Side-chain changes in a minibinder against Psyc_0274

The target is the UPF0178 protein Psyc_0274.

Target sequence: MQIWVDADSVPLIAKDLIIKTAERTQTMAIFVANQPIKLRKSPLLVMTVVPSGFDKADDYIVEQIQPGDLAITSDIPLANDILDKGGMVLTTRGVVYDKNNIKQKLNMRDFMDTMRGTGVLELQEMSGQKPYGDRDKKAFADGLNKLVR

Starting binder sequence: GPLSPAEERELEEVLARAEELLNELYEMVEDNETDVNDVIRDIIDAFRRALRLAREDYAKIKAAAQIFLDHVRRNFDYSGIQGALDRLEAM

In silico complex, binder last:
Amino acid sequence: MQIWVDADSVPLIAKDLIIKTAERTQTMAIFVANQPIKLRKSPLLVMTVVPSGFDKADDYIVEQIQPGDLAITSDIPLANDILDKGGMVLTTRGVVYDKNNIKQKLNMRDFMDTMRGTGVLELQEMSGQKPYGDRDKKAFADGLNKLVR
Amino acid sequence: GPLSPAEERELEEVLARAEELLNELYEMVEDNETDVNDVIRDIIDAFRRALRLAREDYAKIKAAAQIFLDHVRRNFDYSGIQGALDRLEAM
């Protein structure tokens, strides 16, 4: 098992939890982004920088991930592709995606776009989620402990 | 006929509430929460109230309500809210 991290949007607290879990379980963690992030030197921690561009980091993760690997991302299209390859997906807020709930989430996104198109409701993008807090940290830590042996 | 200023304010408040509830439903589904039926019922009630208020302009609200009904029927176990869904569709 390897851990693949969509590092362009990972909170600092979540990064620290991933690193701690990787060391505790002796699991490799590969951080993928278009800009390097600071990682301490360790044979367990890999920083992979990809070219700037639309979906370049996502494409790299999907190309490299193996069945049984874990991906850390909240990107729904990426999560769906990872699940199709037999990978596991955990968000930094502790949500585990699977083939059942990802279909519902994709359908909900399409539904929200259609609802915006009616012109009746002024639905906003989901960028205004609550700040990352202690509940999210605990849920994420619990998810890591469940999925990473 | 046209809505009074009080009726227009009430309609705007109901539609704003429906928008908040739709965003909440999206977050619950994204977070894989299991108890979404109360939010679905509240959205149904918001659309029903909006339809009653929007006499001549309800066509857009009815289209939006129909899209919501279709989504719920395709994606959720709604046996506990079927009566509420039927009442919304009948408006």

All structures and binding outcomes here are predictions from modeled complexes, not measurements.

The first design carries Asn23→Phe/His71→Tyr, and its predicted effect on binding is highly favorable compared with the start. In the binder's first helix, Asn23 only grazes the target, whereas Phe23 packs against target Met112, Leu123 and Met126. In the third helix, Tyr71 keeps the histidine's contacts with target Asn107, Met108 and Phe111, and binder Lys60 gains one with target Gly119. Covering a nonpolar patch with a phenyl ring is a plausible source of the gain, although the two changes are not separated. This becomes the working design.

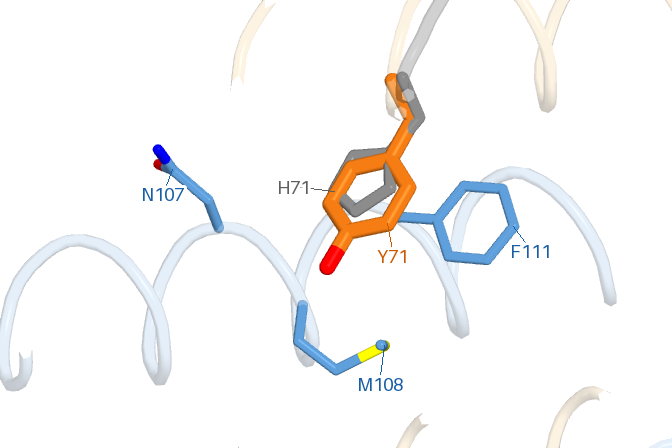
His71→Tyr, with the old side chain in gray, the new one in orange and target Asn107, Met108 and Phe111 in blue. Here and below, any dashes link polar atoms that lie close in one sampled model; a bond that most other predictions lack is treated as absent in the text.

When Glu30→Met/Tyr71→His is modeled on that background, the complex is stabilized. Glu30, in the first helix, forms a salt bridge with target Arg109 and a backbone hydrogen bond to target Lys105. Met30 trades these for packing against target Ile76, Lys105 and Met108, which suggests that a flexible nonpolar chain suits this spot. The restored His71 touches the same residues as the tyrosine. This is now the working design, carrying Phe23 and Met30 forward.

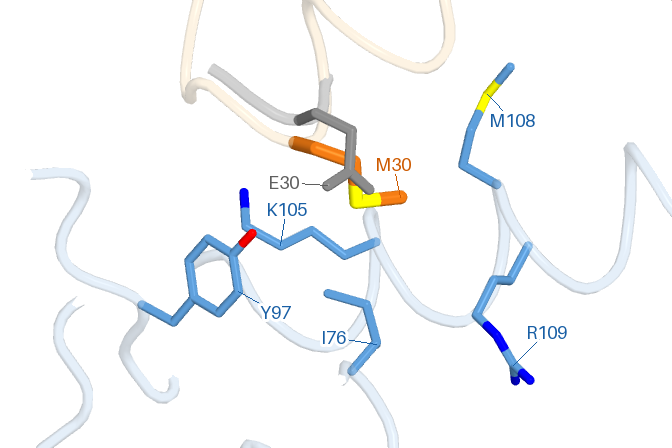
Glu30→Met beside target Ile76, Lys105, Met108 and Arg109.

Relative to the working design, Phe23→Ile/Asn75→Gln makes the predicted interaction neither stronger nor weaker. Ile23 retains target Met126 but no longer packs against Met112 or Leu123. Gln75, in the third helix, preserves the asparagine's hydrogen bonds to target Gln104 and Asn107. The lost packing has no evident cost in this pair, so binder position 23 may not need a ring. Neither change is kept.

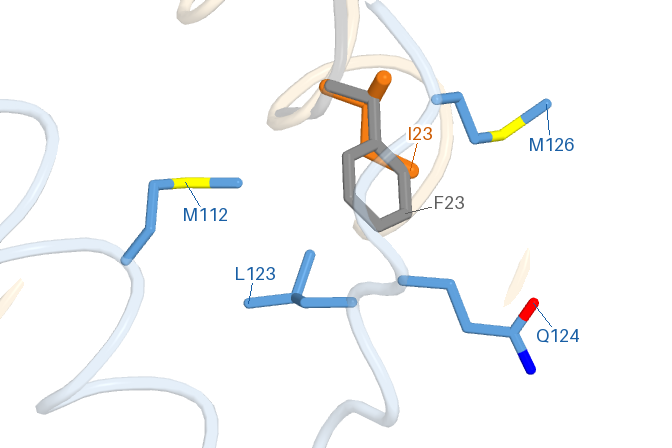
Phe23→Ile with target Met112, Leu123, Gln124 and Met126.

The Leu25→Trp/Met30→Asp design looks like a large step backward in the predictions. Trp25, in the first helix, keeps the leucine's contact with target Met108 and also reaches Phe111. Asp30 makes a backbone hydrogen bond to target Lys105 but gives up all of the methionine's packing. A short, charged side chain may be a poor neighbor for target Ile76 and Met108, or the bulky tryptophan may be hard to accommodate. The working design stands.

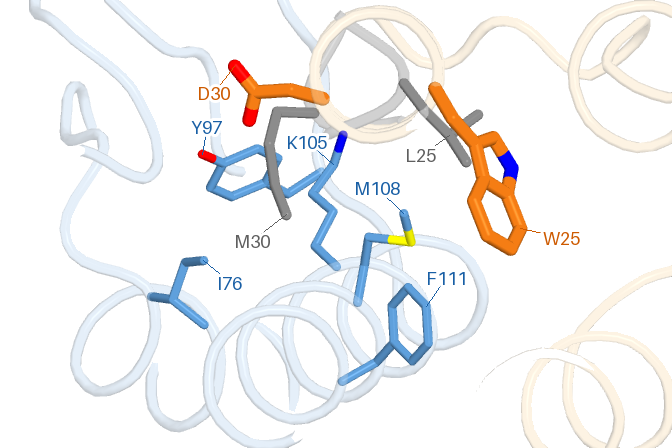
Leu25→Trp/Met30→Asp near target Ile76, Lys105, Met108 and Phe111.

The predicted effect of Arg48→Glu/His71→Leu, judged against the working design, is neutral. Binder position 48, in the second helix, makes no lasting target contact with either charge. Leu71 loses target Asn107 but still lies against Met108 and Phe111, so an aliphatic chain appears able to stand in for the ring. These changes are set aside.

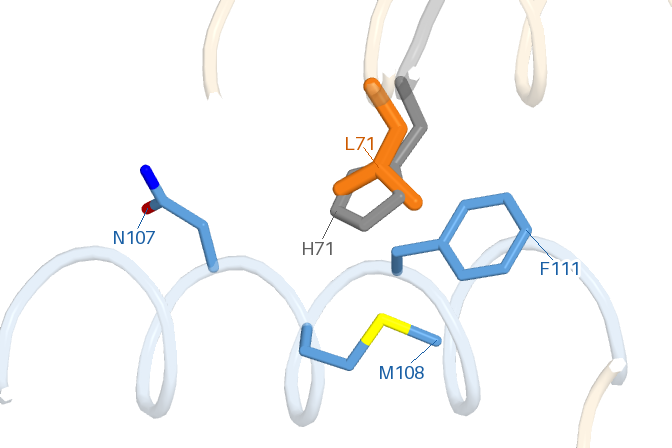
His71→Leu with target Asn107, Met108 and Phe111.

For Glu19→Asp/Asn32→Asp, the predicted effect on binding is highly unfavorable. Asn32, in a binder loop, rests against target Val95 and hydrogen bonds to Asn101, Lys105 and the backbone of Val96. Asp32 replaces this network with a salt bridge to target Lys105. In the first helix, the shorter Asp19 loses target Glu122 but gains a hydrogen bond to the backbone of Leu123. Unlike an amide, a carboxylate cannot donate hydrogen bonds, which may explain the loop's losses, though either change could contribute. Both are dropped.

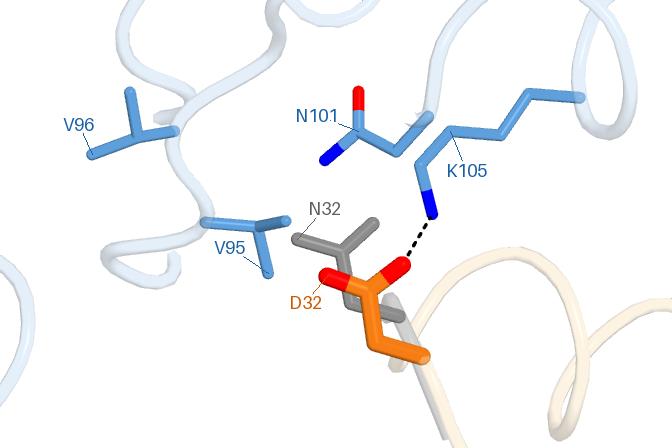
Asn32→Asp among target Val95, Val96, Asn101 and Lys105.

When Leu22→Pro/Tyr26→Phe is modeled, the complex is greatly destabilized. Both positions lie in the binder's first helix. Pro22 keeps target Met112 and Leu123 but loses Phe111, while Phe26 retains the tyrosine's contacts with target Met108, Met112 and Met126 and adds Arg109. Elsewhere, binder Leu15 leaves target Leu121, and binder Glu19 comes close to the like-charged target Glu122. Proline lacks the backbone NH that a helix uses, so distortion is a reasonable inference, but the missing tyrosine hydroxyl may also matter. The working design is unchanged.

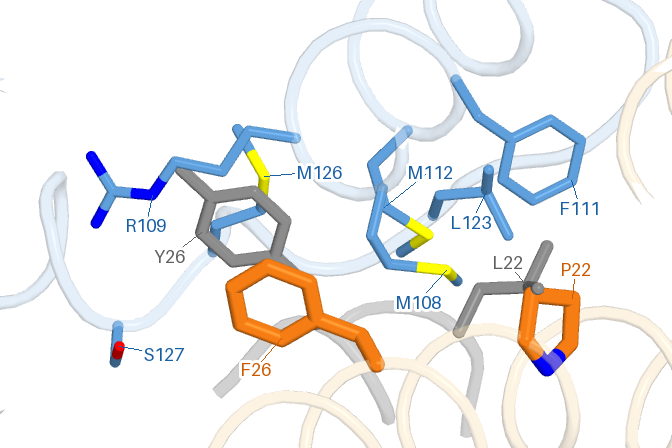
Leu22→Pro/Tyr26→Phe with target Met108, Arg109, Phe111, Met112, Leu123 and Met126.

Relative to the working design, Lys60→Asn/Phe68→Ile leaves the predicted interaction about as strong. In the third helix, Lys60 lies against target Gly119 and Val120, whereas Asn60 only brushes Val120. Ile68 keeps the phenylalanine's contact with target Phe111 and adds Met115. The loss and gain may offset each other, or both may be minor. Neither change is carried forward.

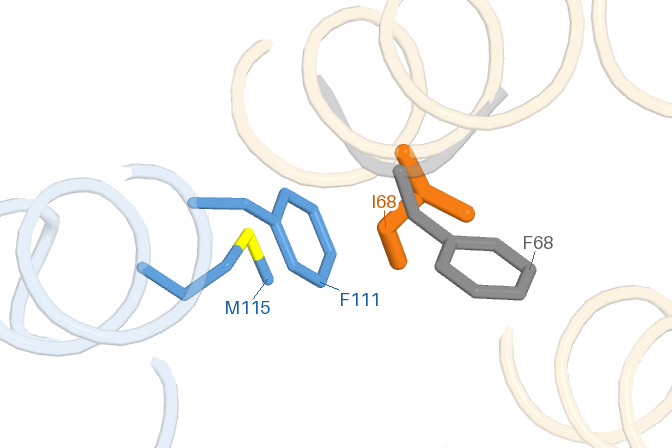
Phe68→Ile beside target Phe111 and Met115.

The His71→Tyr/Asn75→Lys design looks like a step backward in predicted binding. Tyr71 has the same neighbors as the histidine. Lys75 still touches target Asn107, but loses the asparagine's hydrogen bond to it and the backbone hydrogen bond to target Gln104. Those missing bonds offer the more visible explanation, although a cost from the tyrosine cannot be excluded. The working design keeps His71 and Asn75.

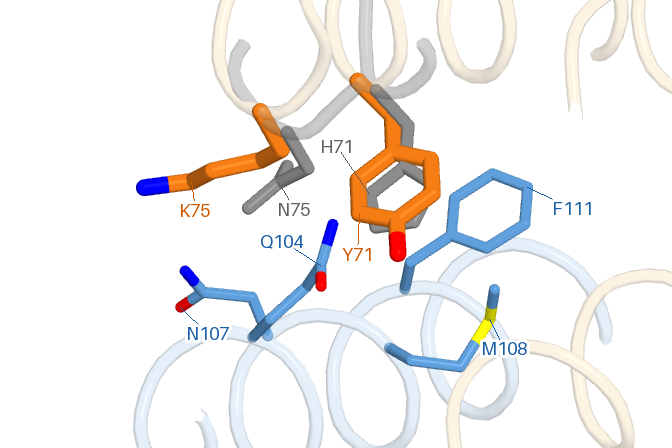
His71→Tyr/Asn75→Lys with target Gln104, Asn107, Met108 and Phe111.

The effect of Leu25→Lys/Ile67→Arg on predicted binding is a large reduction. In the working design, Leu25 contacts target Met108, and Ile67, in the third helix, sits against target Phe111, Thr114 and Met115. The altered binder cannot be placed reliably on the target, so its contacts are unknown. A likely difficulty is the cost of stripping water from charged groups against a largely nonpolar surface. Both changes are discarded.

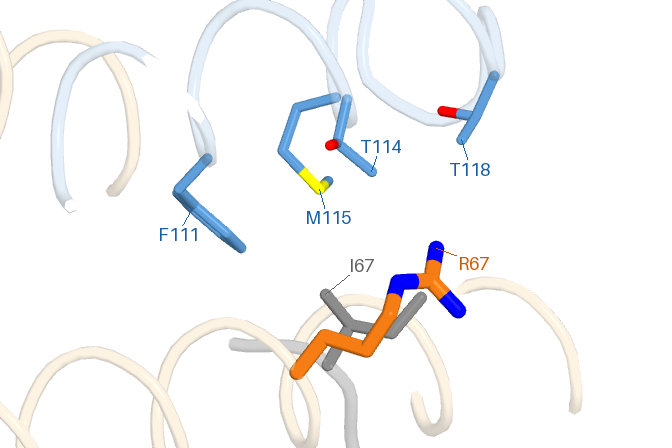
Ile67→Arg with target Phe111, Thr114, Met115 and Thr118.

For Asn32→Thr/Phe76→Leu, the computed effect on binding is strongly unfavorable. Thr32 keeps a hydrogen bond to target Lys105 but loses Val95, Val96 and Asn101, and binder Met30 parts from target Ile76. At binder loop position 76, leucine packs against target Gln104, which the phenylalanine only skims. The pattern suggests that threonine's short, branched side chain cannot reproduce the amide's reach, though it is not tested alone. The working design stays.

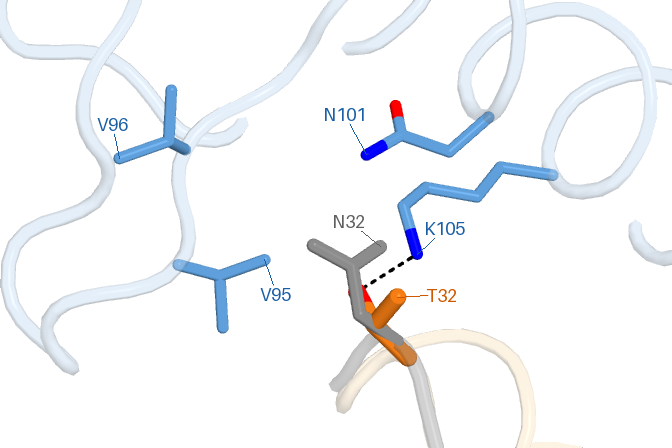
Asn32→Thr among target Val95, Val96, Asn101 and Lys105.

When His71→Phe/Phe76→Ile is modeled, the stability of the complex is essentially unaffected. Phe71 meets target Asn107, Met108 and Phe111 just as the histidine does, and binder position 76 remains in only marginal contact. Together with the leucine variant, this suggests that binder position 71 supplies packing and has little need for the histidine's nitrogens. Neither change is adopted.

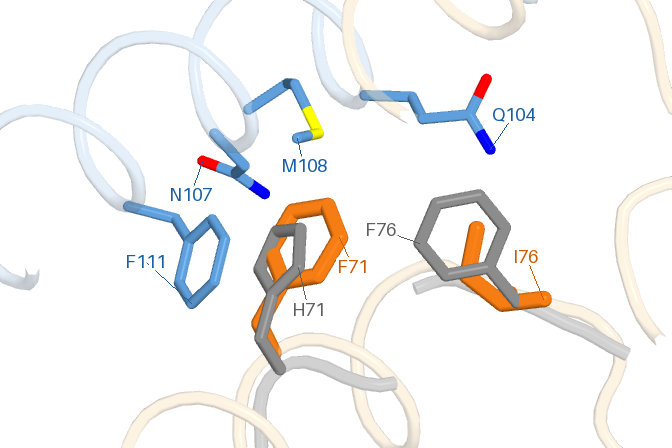
His71→Phe/Phe76→Ile near target Gln104, Asn107, Met108 and Phe111.

Relative to the working design, Phe23→Lys/Asn32→Leu makes the predicted interaction much weaker. Lys23 loses target Met112 and brings a charge toward the nonpolar Leu123 and Met126. Leu32 touches target Val95, Asn101 and Lys105 but makes none of the asparagine's hydrogen bonds, and nearby binder Val29 loses its hold on target Gln104 and Lys105. Either mismatch in polarity could be responsible, and both changes are left behind.

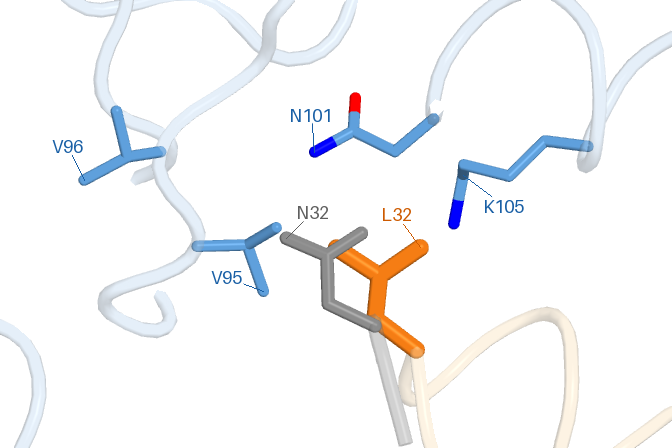
Asn32→Leu among target Val95, Val96, Asn101 and Lys105.

The Glu27→Thr/Val29→Gln design looks like a major setback in the predictions. Val29, late in the first helix, nestles against target Gln104, Lys105 and Met108, with a backbone hydrogen bond to Lys105. Gln29 holds no steady contact, and binder Asn32 loses its bond to target Val96. Glu27 has only a faint contact with target Lys130 to lose, so the longer, polar residue at binder position 29 is the likelier cause. The working design is retained.

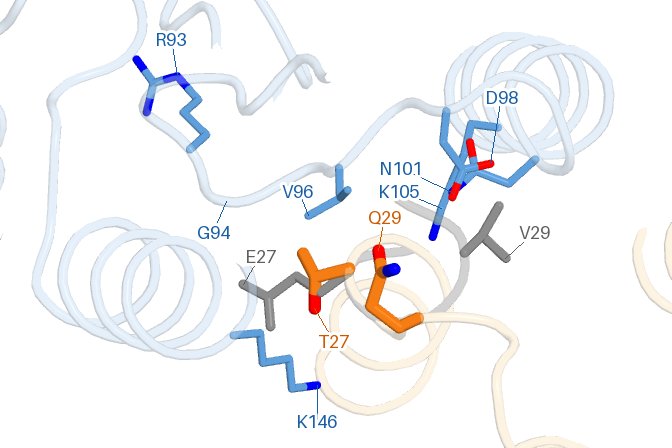
Glu27→Thr/Val29→Gln, with the old binder laid onto the new pose, near target Val96, Asp98, Asn101 and Lys105.

The predicted effect of Leu15→Tyr/Phe23→Met, judged against the working design, is neutral. Tyr15, in the first helix, keeps target Leu121 and adds Val120. Met23 makes only glancing contacts where the phenylalanine packs against target Met112, Leu123 and Met126. The tyrosine may compensate, or binder position 23 may accept several nonpolar shapes, as the isoleucine variant also suggests. Neither change is kept.

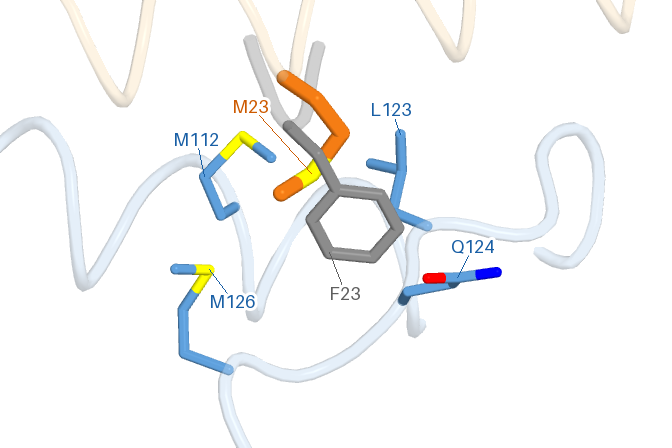
Phe23→Met with target Met112, Leu123, Gln124 and Met126.

For Leu15→Val/Leu22→Val, the expected effect on binding is neutral. Val15 scarcely reaches target Leu121, but Val22 preserves the leucine's contacts with target Phe111, Met112 and Leu123. A smaller side chain thus seems acceptable at binder position 22, consistent with proline posing a backbone problem. The working design remains as it is.

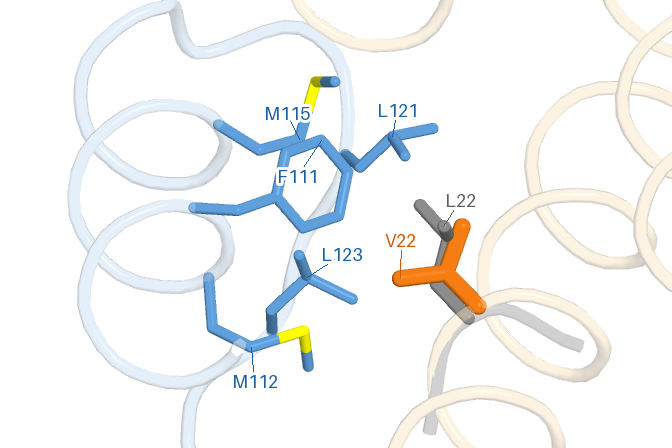
Leu22→Val beside target Phe111, Met112 and Leu123.

When Val29→Ile/Phe47→Leu is modeled, the complex is about as stable as before. Ile29 reproduces the valine's packing and its backbone hydrogen bond to target Lys105, as might be expected of another branched, nonpolar residue. In the second helix, Leu47 gives up only a faint contact with target Leu121. These changes are not adopted.

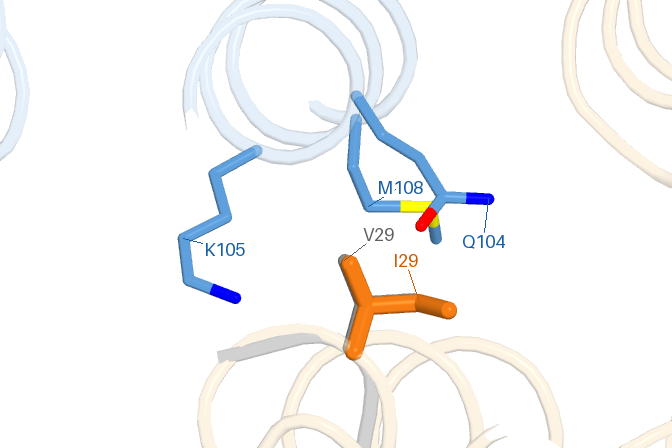
Val29→Ile with target Gln104, Lys105 and Met108.

The best design overall is the second, which differs from the start by Asn23→Phe/Glu30→Met and is predicted to bind far better.

Final binder sequence: GPLSPAEERELEEVLARAEELLFELYEMVMDNETDVNDVIRDIIDAFRRALRLAREDYAKIKAAAQIFLDHVRRNFDYSGIQGALDRLEAM

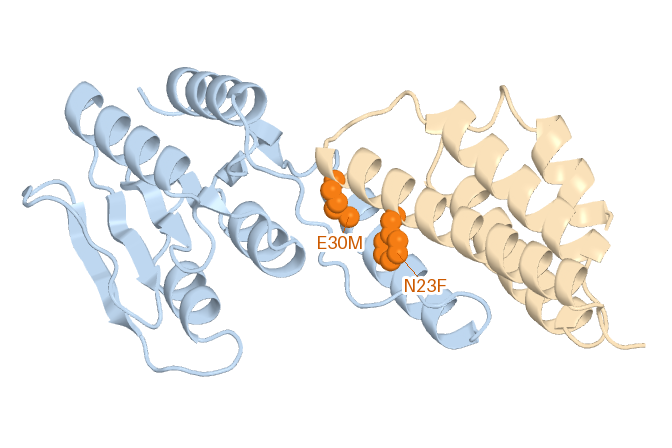
The final complex, with the target in pale blue, the binder in pale orange and the changed side chains, Phe23 and Met30, as orange spheres.

Against this target, the predictions favor nonpolar cover for the surface formed by target Met108, Phe111, Met112, Met115, Leu123 and Met126. Binder Leu22, Phe23, Leu25, Tyr26, Val29 and Met30 supply it from the first helix, and Ile67, Phe68 and His71 from the third. Exact shape often seems negotiable: designs with Val22, Ile23 or Met23, Ile29, Ile68, and Leu71 or Phe71 fare about as well. At the polar edge, the predictions favor amides, with asparagine at binder position 32 and asparagine or glutamine at 75.

The predictions disfavor designs that replace binder Asn32, put proline at 22 or glutamine at 29, or bring charge to 23, 25, 30, 67 or 75, and tryptophan at 25 remains suspect. Because the changes come in pairs, these preferences are inferences, but together they favor intact helices, a nonpolar contact face and preserved hydrogen bonds at its edge.